Q: The target is a PAS domain-containing protein from Caulobacteraceae.

Target sequence: MLDYLARQYADSDTAVVITDVDFSATGPKILFSNAAAERMTGYAPSEMIGRTPRMLQGAGTTLAARKALARAIRRDDRSTVVIRNYRKNGEPYDCAISVQILRDAAGAPTLALAFEQERPIRAGRRRTFGD

Starting nanobody, numbered sequentially along the chain: QVQLQESGGGSVQAGGSLRLSCVASGSTSSIEIMDWYRQAPGKQRELVAGIFSGGVTFYGDFVKGRFTISRDNAKNTVYLQMDSLKPEDTAVYYCAALVLSPRGPPENYWGHGTQVTVSS

Here is the predicted structure of the unmutated complex.
Amino acid sequence: MLDYLARQYADSDTAVVITDVDFSATGPKILFSNAAAERMTGYAPSEMIGRTPRMLQGAGTTLAARKALARAIRRDDRSTVVIRNYRKNGEPYDCAISVQILRDAAGAPTLALAFEQERPIRAGRRRTFGD
Amino acid sequence: QVQLQESGGGSVQAGGSLRLSCVASGSTSSIEIMDWYRQAPGKQRELVAGIFSGGVTFYGDFVKGRFTISRDNAKNTVYLQMDSLKPEDTAVYYCAALVLSPRGPPENYWGHGTQVTVSS
Repeated sequence: MLDYLARQYADSDTAVVITDVDFSATGPKILFSNAAAERMTGYAPSEMIGRTPRMLQGAGTTLAARKALARAIRRDDRSTVVIRNYRKNGEPYDCAISVQILRDAAGAPTLALAFEQERPIRAGRRRTFGD
Repeated sequence: QVQLQESGGGSVQAGGSLRLSCVASGSTSSIEIMDWYRQAPGKQRELVAGIFSGGVTFYGDFVKGRFTISRDNAKNTVYLQMDSLKPEDTAVYYCAALVLSPRGPPENYWGHGTQVTVSS
């Protein structure tokens, strides 16, 4: 399953990250990331594999966004969640993520696949007062 | 935009079989996953089966080999073959599609659902 999906998405224009399903405090662990994910994050696959996707989060990543992502994964409903991530160079970006849990024929979860797309930044003036 | 139309629902006795179909139309070249979900009254919607554009399949935890998803690329259609049906399989079955685009977020599209009723 992993090798097939890795070949399918290796050169996709969409950023793809595949992890194991150990959602304990130390996981999940990244097993694959593609060239589009490297362009988005600034991390090469060798820098991401073996680490957790939380490596992309930072001070601006809200608890609400983390909870929304966890809920989407638990419900297995593939809903898209926007979360603030950080590139290797520290630049923040908003990331729209859809996660698919992949189960084998016995129904056991084996992989989590994330499709990720950077949201365009807002054009125009910033809100600097509560109007 | 993607439109999804389910068919093949109905009533069957326990131990029977049904085949659901879902036809996709519109911008179908951007579909990365087509899948089936189900929702019984008073329950949360749950994954039944899915298929990637590349042909990899995956299943919900309760399926245990009883259901098979397949695809006919020429018809933009996915099928759910449901065998050994049980009364607990009674639900509305929804087709869904995950669409990727180069410039937008991943988007899920949903069909209207088809009722499956399994009587003992």

A: Every structure and binding effect discussed here is computed, and none is measured.

Q: What do G54K in the binder's CDR2 and R103G in CDR3 do together?

A: Predicted binding is stronger. K54 keeps glycine's backbone hydrogen bond to the target's Y4 and adds packing against Q8 on the same helix. Position 103 only grazes the target before and after. The binder's E32 gains packing on the target's Y9 and F115, while its F52 and S53 lose some contact. Neither change can be credited alone, and both enter the parent sequence, on which the next design builds.

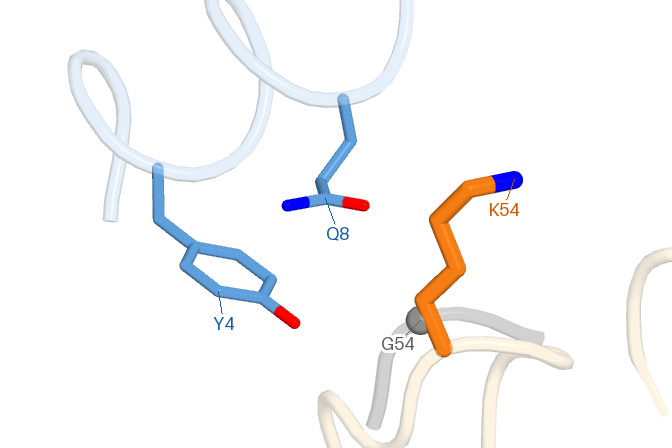
G54K beside the target's Y4 and Q8, with the old side chain gray, the new one orange and target residues blue. The close-ups each come from a single predicted structure, whose polar contacts are dashed; only those that persist from model to model count as bonds in the text.

Q: What about I33H in CDR1 with K54H?

A: The pair is expected to reduce affinity sharply. I33 packs against the target's R78, Q100 and F115, whereas histidine touches only R78. H54 keeps its predecessor's contacts and adds packing on the target's Y4 and a hydrogen bond to Y9. Lost hydrophobic packing at 33 may outweigh those gains, but the effects cannot be separated. The parent sequence stays.

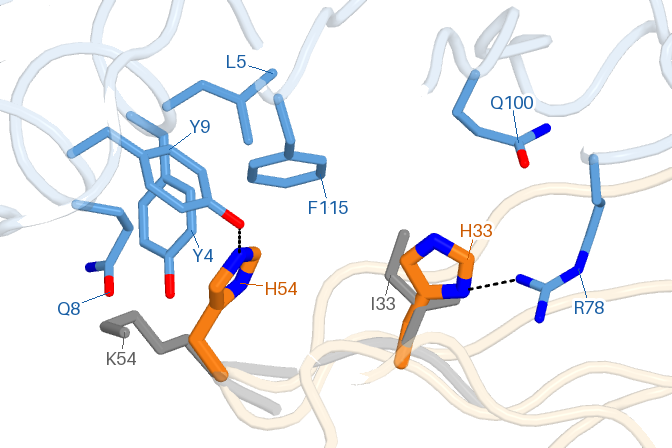
K54H and I33H, with target residues including Y4, Q8, Y9, R78 and F115.

Q: How does V56L in CDR2 fare?

A: It is predicted to boost binding. Valine packs on the target's Y4, and leucine reaches both Y4 and L5. The longer hydrophobic side chain probably covers this face of the helix better, even though the binder's I33 loses touch with the target's Q100. L56 joins the parent sequence.

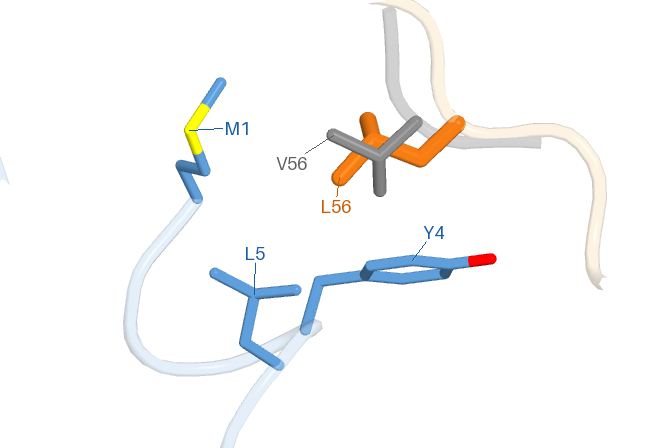
V56L with the target's M1, Y4 and L5.

Q: And S53L with F58S, both in CDR2?

A: Predicted binding is essentially unchanged. Neither serine nor leucine at 53 makes lasting contact. F58 rests on the target's Q100 and L102, and serine trades that packing for a hydrogen bond to the backbone of the target's R103. Gains and losses elsewhere in the interface may help even things out. Neither change is kept.

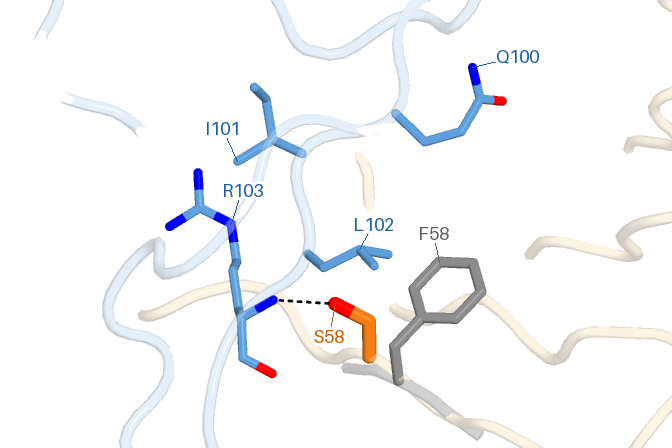
F58S with the target's Q100, I101, L102 and R103.

Q: Suppose F58V is paired with L100S in CDR3?

A: Predicted binding is far weaker, and the complex cannot be modelled reliably, so the new contacts are unknown. In the parent sequence, F58 packs on the target's Q100 and L102, and L100 on its T14 and F115. Since the previous design tolerates losing the ring at 58, suspicion falls on the lost leucine, though valine could behave differently from serine. Both changes are dropped.

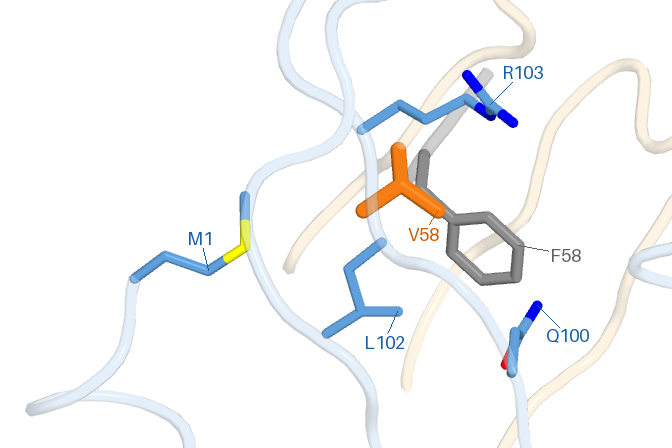
F58V with the target's M1, Q100, L102 and R103.

Q: What does S53R do alone?

A: Expected affinity stays about the same. Arginine, like serine and leucine here, finds no stable partner on the target, which suggests that this side chain contributes little. The parent sequence keeps S53.

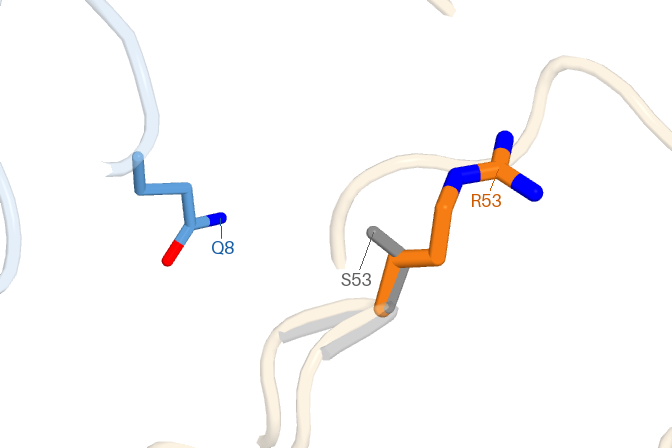
S53R with the target's Q8.

Q: What happens with I33P and, in CDR3, N108Q?

A: Together they are predicted to diminish binding severely. No dependable arrangement of the complex emerges, leaving only the old contacts to go on. I33 packs on the target's R78 and F115, while N108 hydrogen-bonds to both the backbone and side chain of R78. Proline may distort CDR1, and the longer glutamine may misplace its amide. The parent sequence is retained.

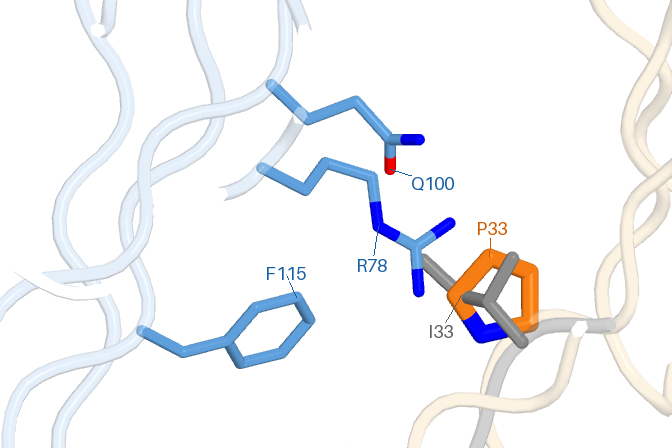
I33P with the target's R78, Q100 and F115.

Q: How about L56T with L98K in CDR3?

A: A large reduction in affinity is expected. Threonine gives up leucine's packing on the target's Y4 and L5 and touches M1 instead. K98 still packs on the target's R78 and F115, and adds hydrogen bonds to S98 and the R78 backbone. However, it brings a positive charge close to that arginine, and the binder's N108 loses its bond to the R78 side chain. Repulsion and poorer helix packing could both contribute, and both leucines stay.

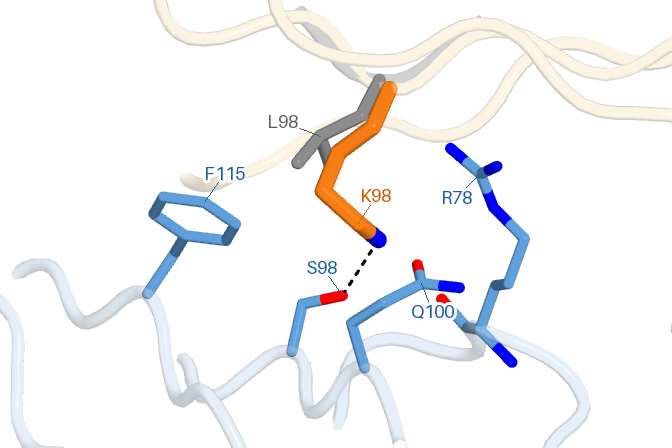
L98K with the target's R78, S98, Q100 and F115.

Q: What does E32N in CDR1 bring?

A: Predicted binding is weaker. E32 hydrogen-bonds to the target's Q8 and Y9 and packs on Y9 and F115. Asparagine holds on to Y9 only, and the binder's I33 and P106 lose packing on the target's R78 and A96, respectively. Either the shorter reach or the missing charge could be responsible. The change is not carried forward.

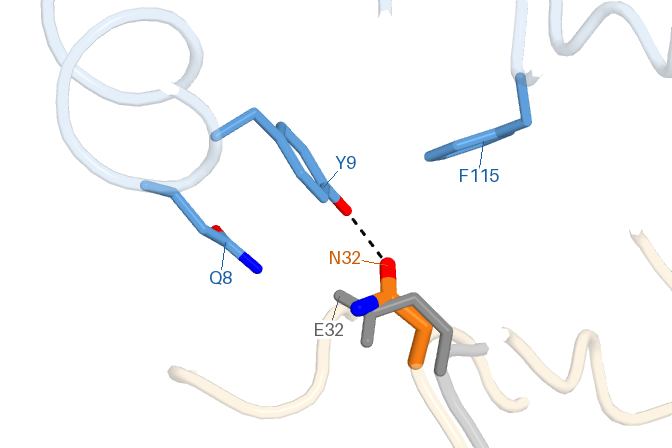
E32N with the target's Q8, Y9 and F115.

Q: And E32D?

A: This too is expected to reduce affinity. Aspartate keeps the negative charge yet shows the same pattern as asparagine, retaining the target's Y9 and losing Q8 and F115. That points to length, with glutamate's extra methylene apparently letting it span the helix and the strand bearing F115. E32 remains.

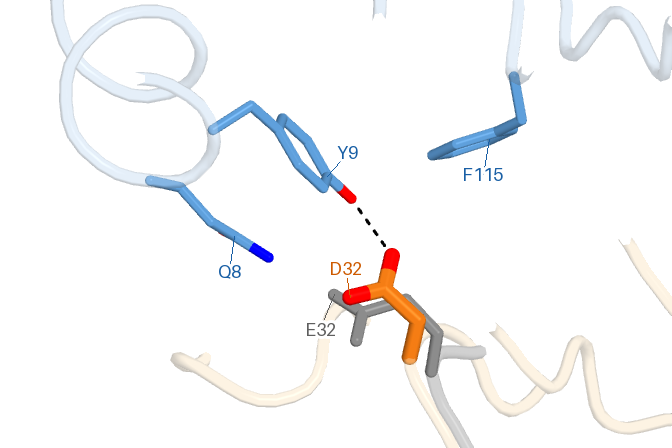
E32D with the target's Q8, Y9 and F115.

Q: What is the effect of I33L with D35Y, both in CDR1?

A: Predicted binding is much weaker. Leucine at 33 packs on the target's Q100 in place of R78 and F115. Tyrosine replaces the salt bridge between D35 and the target's R78 with packing, and the binder's L98 and N108 also lose contacts with that arginine. The bulky ring may crowd the site, though the altered shape at 33 could matter as much. The parent sequence stands.

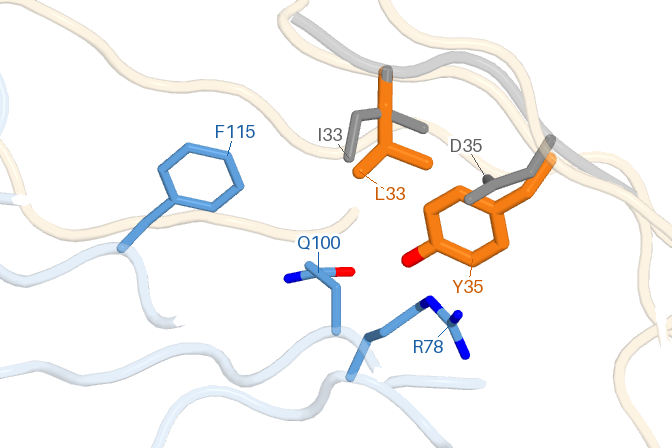
I33L and D35Y with the target's R78, Q100 and F115.

Q: What about D35L with G103E?

A: The combination is predicted to diminish binding. Leucine packs on the target's R78 but cannot form a salt bridge or hydrogen bond with its side chain, and the binder's I33 loses its own packing there. E103, like glycine, only brushes the target's Q117. A nonpolar group may suit the arginine poorly, although losing glycine's flexibility could also count. Neither change is adopted.

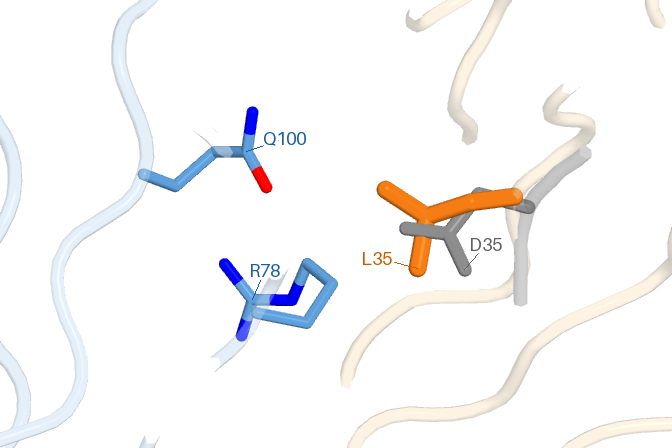
D35L with the target's R78 and Q100.

Q: How do L98F and G103S in CDR3 fare?

A: Expected affinity is reduced. Phenylalanine keeps leucine's packing on the target's R78 and F115 and also reaches S98, while position 103 remains peripheral. The loop gains backbone hydrogen bonds to the target's Q117, but the binder's P106 loses its packing on the target's A96, S98 and F115. The larger ring may displace that proline, though the serine's part is unresolved. The parent sequence is unchanged.

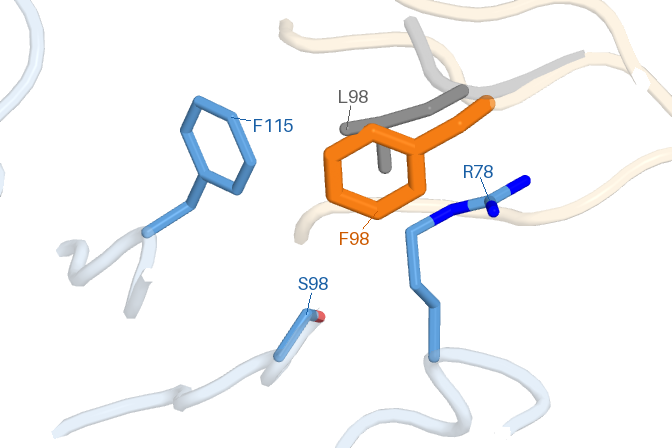
L98F with the target's R78, S98 and F115.

Q: What does D35S do by itself?

A: It is expected to enhance affinity. The salt bridge to the target's R78 becomes a hydrogen bond, and the binder's I33 regains packing on the target's Q100. Charge pairing is therefore dispensable in these predictions. A small hydroxyl side chain may satisfy the arginine at a lower cost of shedding water than aspartate, and without the bulk of leucine or tyrosine. S35 enters the parent sequence.

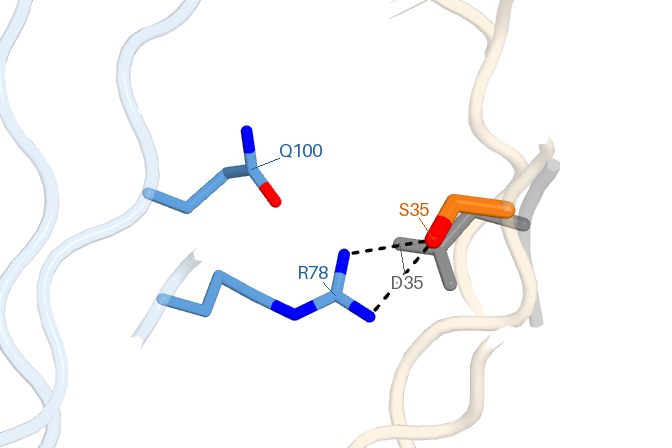
D35S with the target's R78 and Q100.

Q: And E32R?

A: Predicted binding becomes far weaker. Glutamate hydrogen-bonds to the target's Y9 and packs on Y9 and F115, but arginine makes no persistent contact. Length alone is evidently not enough, and the bulkier, positive tip probably fits this spot poorly. The parent sequence keeps E32.

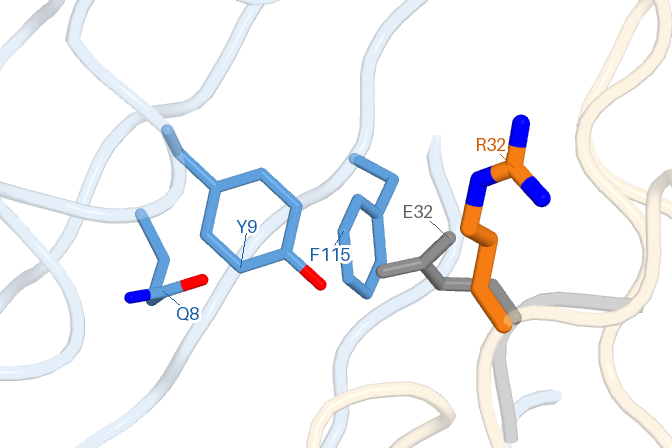
E32R with the target's Q8, Y9 and F115.

Q: Which design is best overall?

A: The one carrying D35S, G54K, V56L and R103G. Its predicted binding is far stronger than that of the starting nanobody, and its interface is modelled with confidence.

Final sequence: QVQLQESGGGSVQAGGSLRLSCVASGSTSSIEIMSWYRQAPGKQRELVAGIFSKGLTFYGDFVKGRFTISRDNAKNTVYLQMDSLKPEDTAVYYCAALVLSPGGPPENYWGHGTQVTVSS

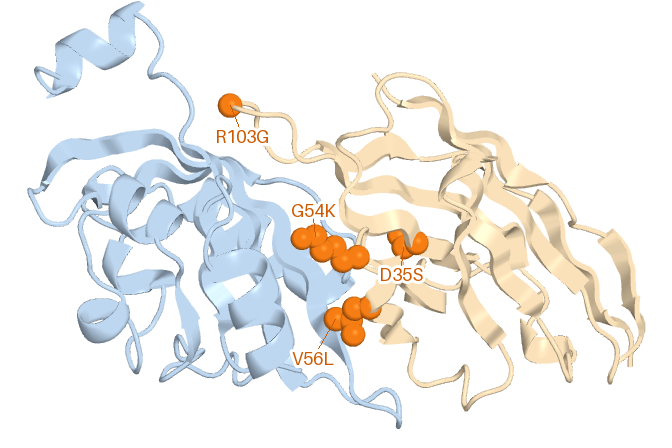
The whole final complex, with the target pale blue, the binder pale orange and the side chains that differ from the start as orange spheres.

Q: What does this target want from a binder?

A: Along the target's N-terminal helix, the predictions favor glutamate at binder position 32 against Y9 and leucine at 56 over Y4 and L5. Lysine at 54 lies against Q8, though its benefit cannot be separated from that of glycine at 103.

On the target's strands, they favor hydrophobic packing. The binder's I33, L98, L100 and P106 gather around the target's F115, while its F52 and F58 cover L102. Position 58 appears to have some latitude, and 53 seems largely indifferent.

Around the target's R78, they favor compact, neutral hydrogen-bonding partners, serine at binder position 35 and asparagine at 108, with I33 and L98 packing alongside.

The clearest things to avoid are shortening the binder's E32 or swapping it for arginine. With less certainty, because these changes come in pairs, the predictions also disfavor replacing I33, large side chains at 35, lysine or phenylalanine at 98, and small polar residues at 56 or 100.